The target is a DUF2188 domain-containing protein from Ruthgordonvirinae.

Target sequence: MAKRGERRPWKVSYEWSSGIRGKDAYSSREVAEMHADRIRAAGEGREDSDVVVKVEYQPTKPRNPVA

Starting nanobody, numbered sequentially along the chain: QVQLQESGGGLVQAGGSLRLSCAASGSISNYRTTGWYRQAPGKEREFVAGIFWSGVTLYADSVKGRFTISRDNAKNTVYLQMNSLKPEDTAVYYCAVAPDVGYFSIKKLAESMSYWGQGTQVTVSS

Backbone model:
Amino acid sequence: MAKRGERRPWKVSYEWSSGIRGKDAYSSREVAEMHADRIRAAGEGREDSDVVVKVEYQPTKPRNPVA
Amino acid sequence: QVQLQESGGGLVQAGGSLRLSCAASGSISNYRTTGWYRQAPGKEREFVAGIFWSGVTLYADSVKGRFTISRDNAKNTVYLQMNSLKPEDTAVYYCAVAPDVGYFSIKKLAESMSYWGQGTQVTVSS
Repeated sequence: MAKRGERRPWKVSYEWSSGIRGKDAYSSREVAEMHADRIRAAGEGREDSDVVVKVEYQPTKPRNPVA
Repeated sequence: QVQLQESGGGLVQAGGSLRLSCAASGSISNYRTTGWYRQAPGKEREFVAGIFWSGVTLYADSVKGRFTISRDNAKNTVYLQMNSLKPEDTAVYYCAVAPDVGYFSIKKLAESMSYWGQGTQVTVSS
């Protein structure tokens, strides 16, 4: 069973200190890093603006979940 | 270890422009964030502008539309173009760099900075 290539392997995930979280995927590192930094910048001028942002490279699709 | 040196400060009339430079003795491409801060007499240091490794920029509300941060990696230098200067912009301006931005807080960004410059005075007369 051959592994399938992921078309958007650059994963951006984030969690604000409020608990709001999200994720998205991009085809290039440059775009992923730009969006990660835009998420960080979105806290400018806000009272609760702490966020953890990760950019991770996942070049293959995940295996099916264990049942 | 990096040493930062600001330059370009001086005396200018209100409405005028100045361009600040922050030259680094090491590669600034090793640092995820470069920022400009300022401190006026009797006031706390405040964030002015920042540029991330990706090139994304951010600005304090008080300077949006008037100040522009930019970077020249070949010269190991970050710039702050300050237009439409006001007397309220009078301060010592500092540049600083932070190595990582995994956890990010604009309120605590100054605490994340690993290296600071010595500062350059900007004085805006009315």

All structures and outcomes here are computed, and none has been confirmed by experiment.

We begin with binder Phe52 to Gln and Tyr59 to Glu: predicted binding worsens greatly. Both sit in CDR2, where Phe52 rests against target Asp37 and Arg40, and Tyr59 grazes target Glu44. The candidate cannot be placed reliably, so the lost ring and the added negative charge both remain suspects. The starting design stays the incumbent, the best so far.

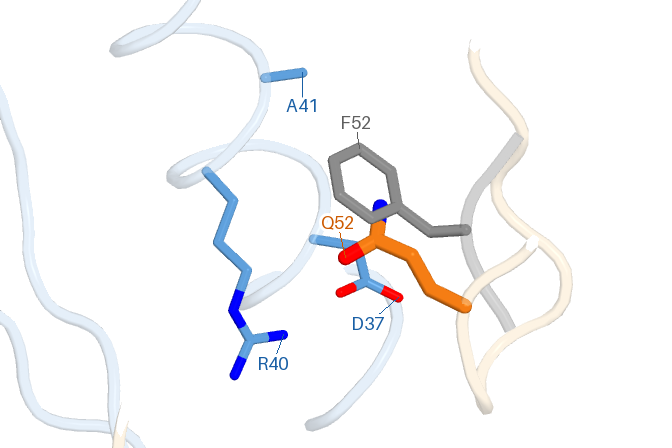
Phe52 to Gln near target Asp37, Arg40 and Ala41, with the old side chain gray, the new one orange and target residues blue. Here and below, any dashes link polar atoms that lie close in one sampled model; only those that persist from model to model count as bonds in the text.

Introduced into CDR3, Phe104 to Ile is a large predicted setback. Both side chains lie against target Arg40, but with Ile the backbone hydrogen bond to target Val51 disappears, and nearby binder Val101 and Ser105 also lose packing. Phe may help seat the loop against the target's strand.

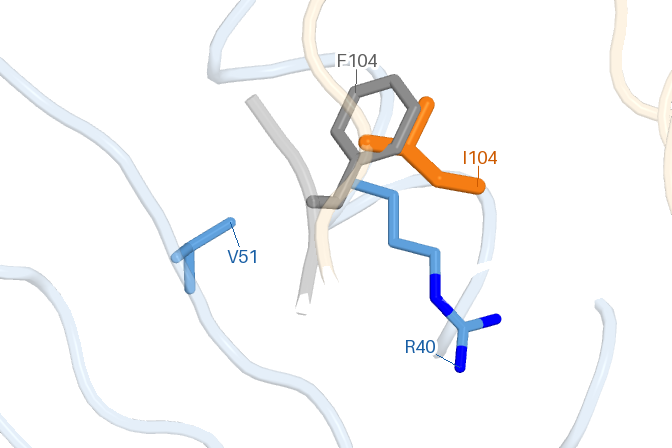
Phe104 to Ile beside target Arg40 and Val51.

Consider Val56 to Lys with Lys107 to Glu, which sharply worsens modelled binding. In the incumbent, Val56 of CDR2 nestles against target Met34, Asp37 and Arg38, while Lys107 of CDR3 hydrogen-bonds to the backbone of target Glu47. No dependable complex emerges; crowding at the helix or repulsion at the acidic loop could be responsible.

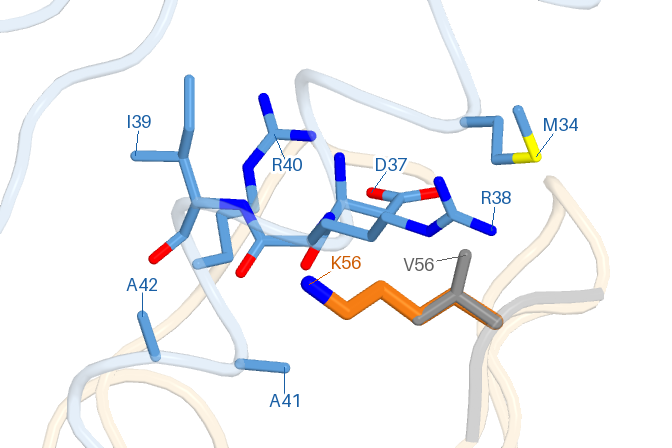
Val56 to Lys, overlaid on the earlier pose, near target Met34, Asp37 and Arg38.

If you change Tyr103 to Thr and Lys108 to Arg in CDR3, predicted binding goes up. Thr gives up tyrosine's hydrogen bond to target Asp50 but touches both Asp50 and Val52. Arg forms a salt bridge with that aspartate, which Lys scarcely reaches. Either substitution could supply the gain, and both enter the incumbent.

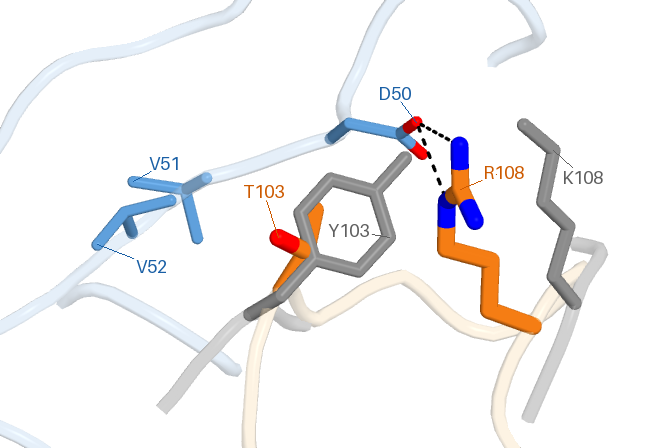
Tyr103 to Thr and Lys108 to Arg beside target Asp50, Val51 and Val52.

In the Trp53 to Arg candidate, the modelled interaction is strengthened. This CDR2 position loses its packing against target Glu33 and only brushes Asp37, while binder Arg32, Phe52 and Ser54 gain packing and some other contacts lapse. A positive charge plausibly suits this acidic stretch of helix. Arg53 is carried forward.

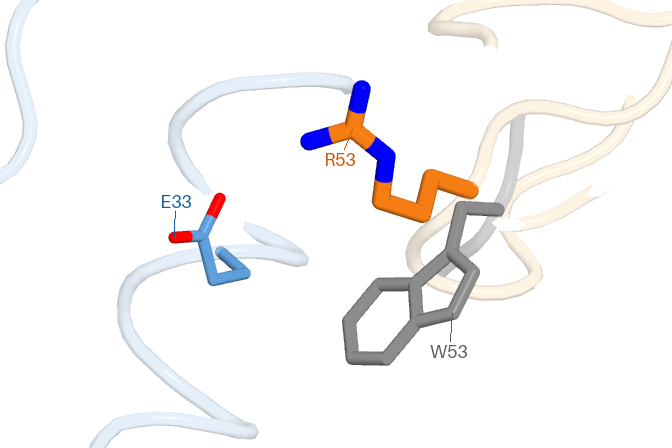
Trp53 to Arg beside target Glu33.

Checked in silico, Phe52 to Trp with Ser54 to Arg looks like a major downgrade. The incumbent's Phe52 covers target Asp37, Arg40 and Ala41, and its small Ser54 fits against Glu33 and Met34 while hydrogen-bonding to Asp37. Larger residues may not fit so close to the helix, though there is no trustworthy structure to show it.

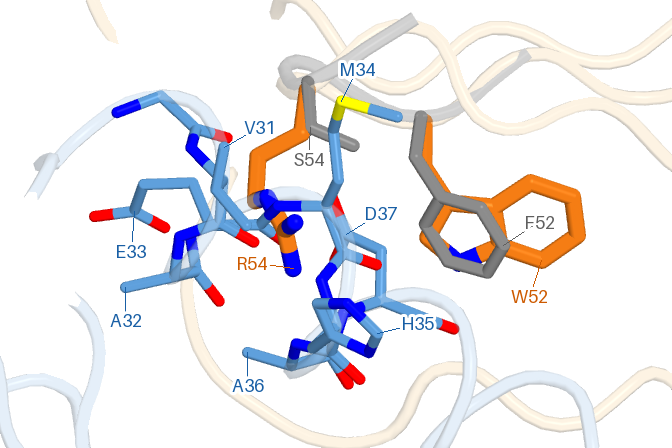
Ser54 to Arg and Phe52 to Trp, overlaid on the earlier pose, along target Glu30 through Asp37.

Next come Phe52 to Ile and Ile106 to Val: computed binding worsens greatly. The first removes the ring from the target helix, and the second shortens a CDR3 side chain resting on target Gly43 and Glu44. Reduced packing is a reasonable guess, but the candidate's placement is uncertain.

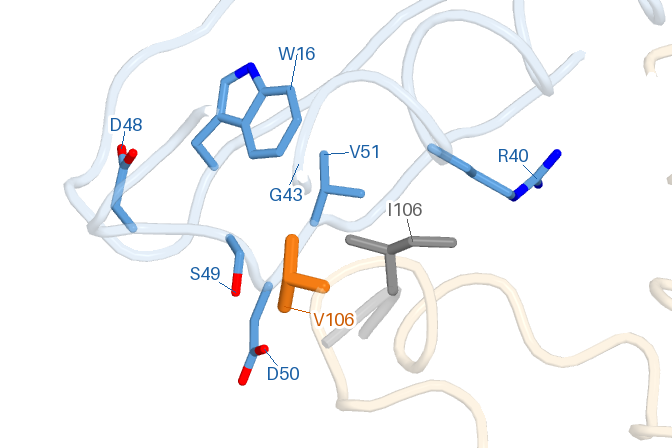
Ile106 to Val, overlaid on the earlier pose, near target Arg40, Gly43 and Val51.

Introduced alone, Ile106 to Asn is a setback for predicted binding. Asn still meets target Gly43 and Glu44 and adds a hydrogen bond to the Arg40 backbone. Its binder neighbor Lys107, however, loses hold of target Arg46 and Ser49. A new hydrogen bond need not repay what is lost around it.

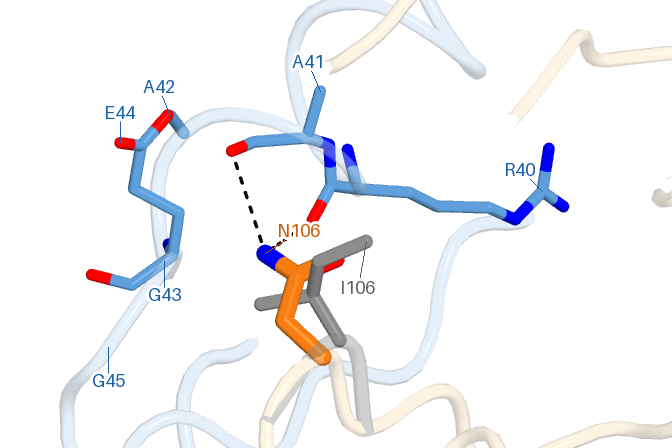
Ile106 to Asn along target Arg40 through Gly45.

Consider Ser105 to Phe with Arg108 to Ser, which is expected to weaken binding severely. The incumbent's hydrogen bond and salt bridge to target Asp50 both vanish; Phe instead leans on target Val52, and Ser skims Glu44. Binder Phe104 also loses its backbone bond to target Val51, suggesting that CDR3 shifts.

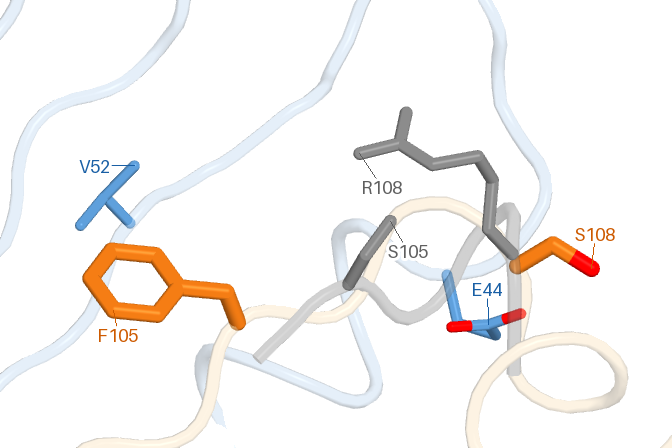
Ser105 to Phe and Arg108 to Ser near target Glu44 and Val52, with the old binder overlaid on the new pose.

If you change Thr33 to Ile in CDR1 and Leu58 to Ile in CDR2, predicted binding goes up. Binder position 33 makes no consistent target contact before or after, Ile58 just reaches target Ala41, and binder Arg32 loses a salt bridge to target Glu33. These contacts do not explain the gain. Both substitutions join the incumbent.

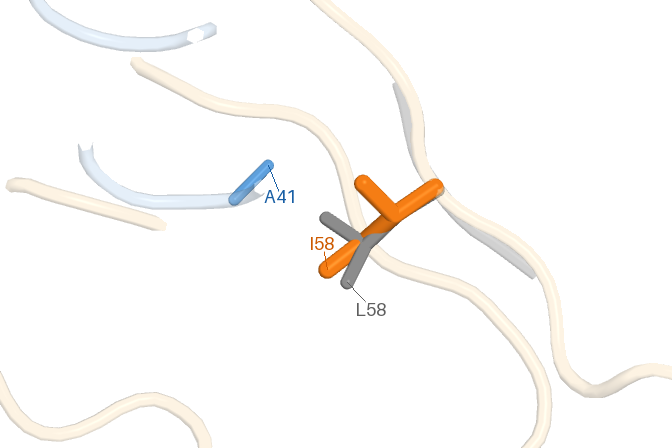
Leu58 to Ile beside target Ala41.

In the candidate carrying Phe52 to His and Arg108 to Asn, the computed interaction is much weakened, with no reliable arrangement. His offers the helix a smaller, more polar ring, and Asn lacks the charge that pairs with target Asp50. This candidate cannot separate the two effects.

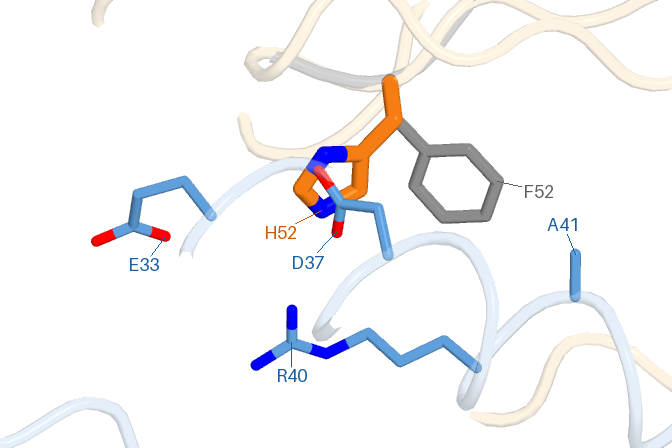
Phe52 to His, overlaid on the earlier pose, near target Glu33, Asp37, Arg40 and Ala41.

Checked in silico, Arg108 to His looks like a wash. The salt bridge to target Asp50 goes, and His finds no lasting partner, so the bridge appears dispensable. Surface ion pairs often contribute little because water competes for both charges. The incumbent keeps Arg.

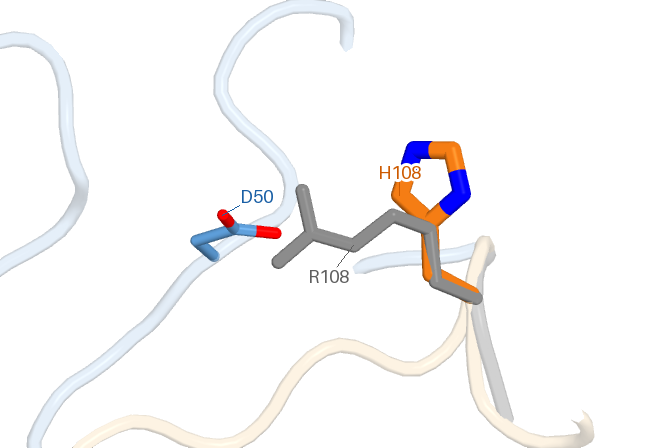
Arg108 to His beside target Asp50.

The substitution at issue now is Thr103 to Asn: predicted binding worsens. Thr only skims target Asp50, Val51 and Val52, whereas Asn packs more closely and hydrogen-bonds to the Val51 backbone. Meanwhile binder Arg32 trades target Asp37 and Arg40 for Glu33, and binder Phe52 leaves target Ala41. The local gain may come at the expense of fit along the helix.

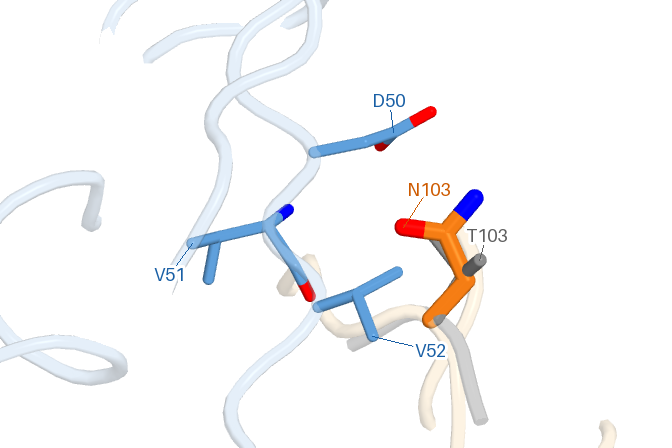
Thr103 to Asn beside target Asp50, Val51 and Val52.

Introduced by itself, Lys107 to Glu is a predicted setback. Lys lies along target Glu44 and Ser49 and hydrogen-bonds to the Arg46 backbone. Glu makes only glancing contact with that loop, whose Glu47 and Asp48 probably repel another negative charge.

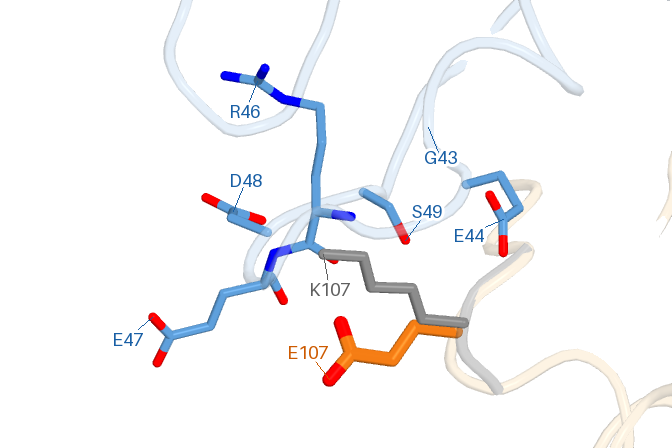
Lys107 to Glu near target Glu44 and Arg46 through Ser49.

Consider Arg108 to Lys, which leaves modelled binding about the same. Lys keeps the charge but makes no steady contact with target Asp50. Arg is retained, yet this reversal hints that the earlier paired gain owes more to Tyr103 to Thr.

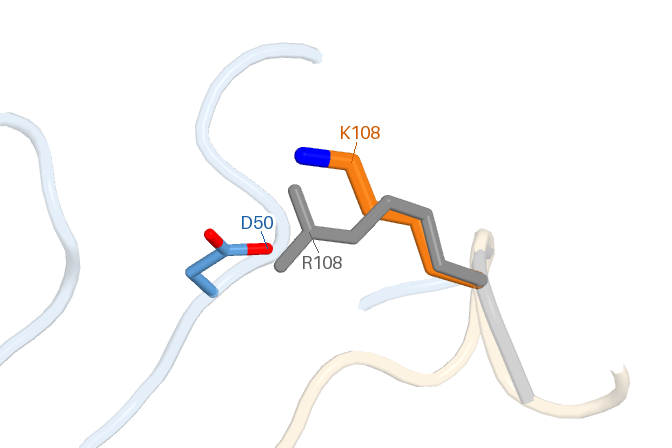
Arg108 to Lys beside target Asp50.

If you change Phe52 to Glu and Gly102 to Ile, predicted binding drops steeply. Glu would put a negative charge near target Asp37, and Ile adds bulk where CDR3 passes lightly over target Val51 through Val53. Without a credible model of the complex, both explanations stay tentative.

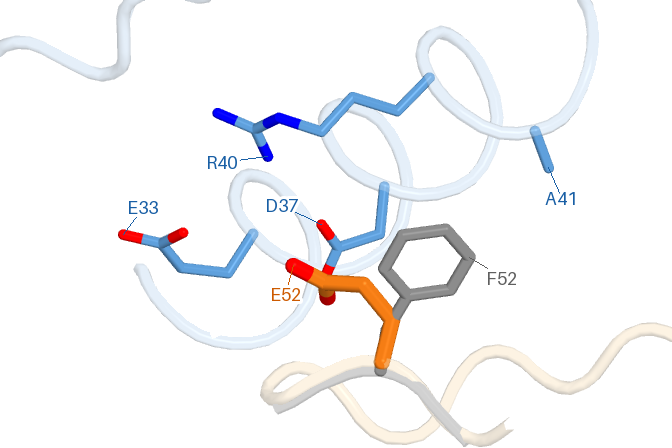
Phe52 to Glu, overlaid on the earlier pose, near target Glu33, Asp37, Arg40 and Ala41.

In the candidate with Phe104 to Tyr and Lys107 to Leu, the modelled interaction is greatly weakened. Tyr hardly reaches target Arg40 and loses the backbone bond to Val51, while Leu keeps none of lysine's contacts. An aromatic ring alone may not suffice at binder position 104, although the loss of Lys107 confounds that reading.

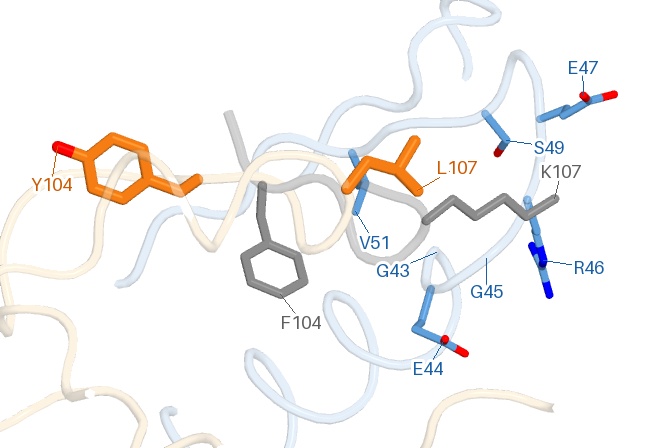
Phe104 to Tyr and Lys107 to Leu near target Glu44, Arg46, Ser49 and Val51.

Checked in silico, Arg53 to Asn with Lys107 to Glu looks like a downgrade. Asn, like Arg, only brushes target Asp37, and Glu again loses the hydrogen bond to target Arg46. Since Lys107 to Glu fares similarly alone, it could account for the result.

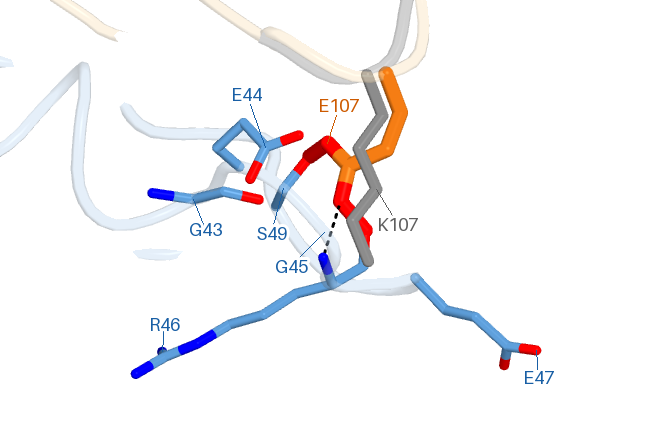
Lys107 to Glu near target Gly43 through Glu47 and Ser49.

The best design overall carries Thr33 to Ile, Trp53 to Arg, Leu58 to Ile, Tyr103 to Thr and Lys108 to Arg, and is predicted to bind far better than the start, with a confidently modelled interface.

Final sequence: QVQLQESGGGLVQAGGSLRLSCAASGSISNYRITGWYRQAPGKEREFVAGIFRSGVTIYADSVKGRFTISRDNAKNTVYLQMNSLKPEDTAVYYCAVAPDVGTFSIKRLAESMSYWGQGTQVTVSS

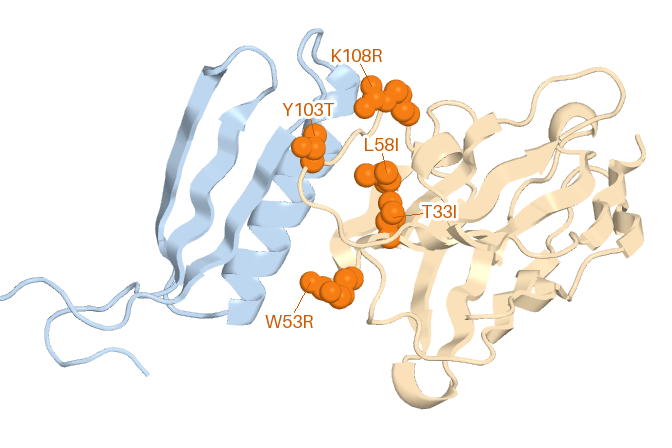
The final complex, with the target pale blue, the binder pale orange and side chains that differ from the start as orange spheres.

For this target, the predictions favor a binder that holds the helix with CDR2 and the adjoining loop and strand with CDR3. In CDR2, that means Phe52 against target Asp37, Arg40 and Ala41, a small hydrogen-bonding Ser54 and a compact, nonpolar Val56, with Arg preferred to Trp at 53. Every candidate replacing Phe52, Ser54 or Val56 fares much worse, though each carries a second substitution.

In CDR3, they favor Phe104 against target Arg40 with its backbone paired to Val51, Ser105 bonded to target Asp50, a hydrophobic Ile106 and a positive Lys107 beside the acidic loop. Thr is the preferred residue of those tried at binder position 103, whereas 108 accepts Arg, Lys or His. The isoleucines at binder positions 33 and 58 are supported only as a pair. The predictions argue against a negative charge at 107, against Asn at 103 or 106 despite its added hydrogen bond, and against changes that break the backbone pairing with target Val51.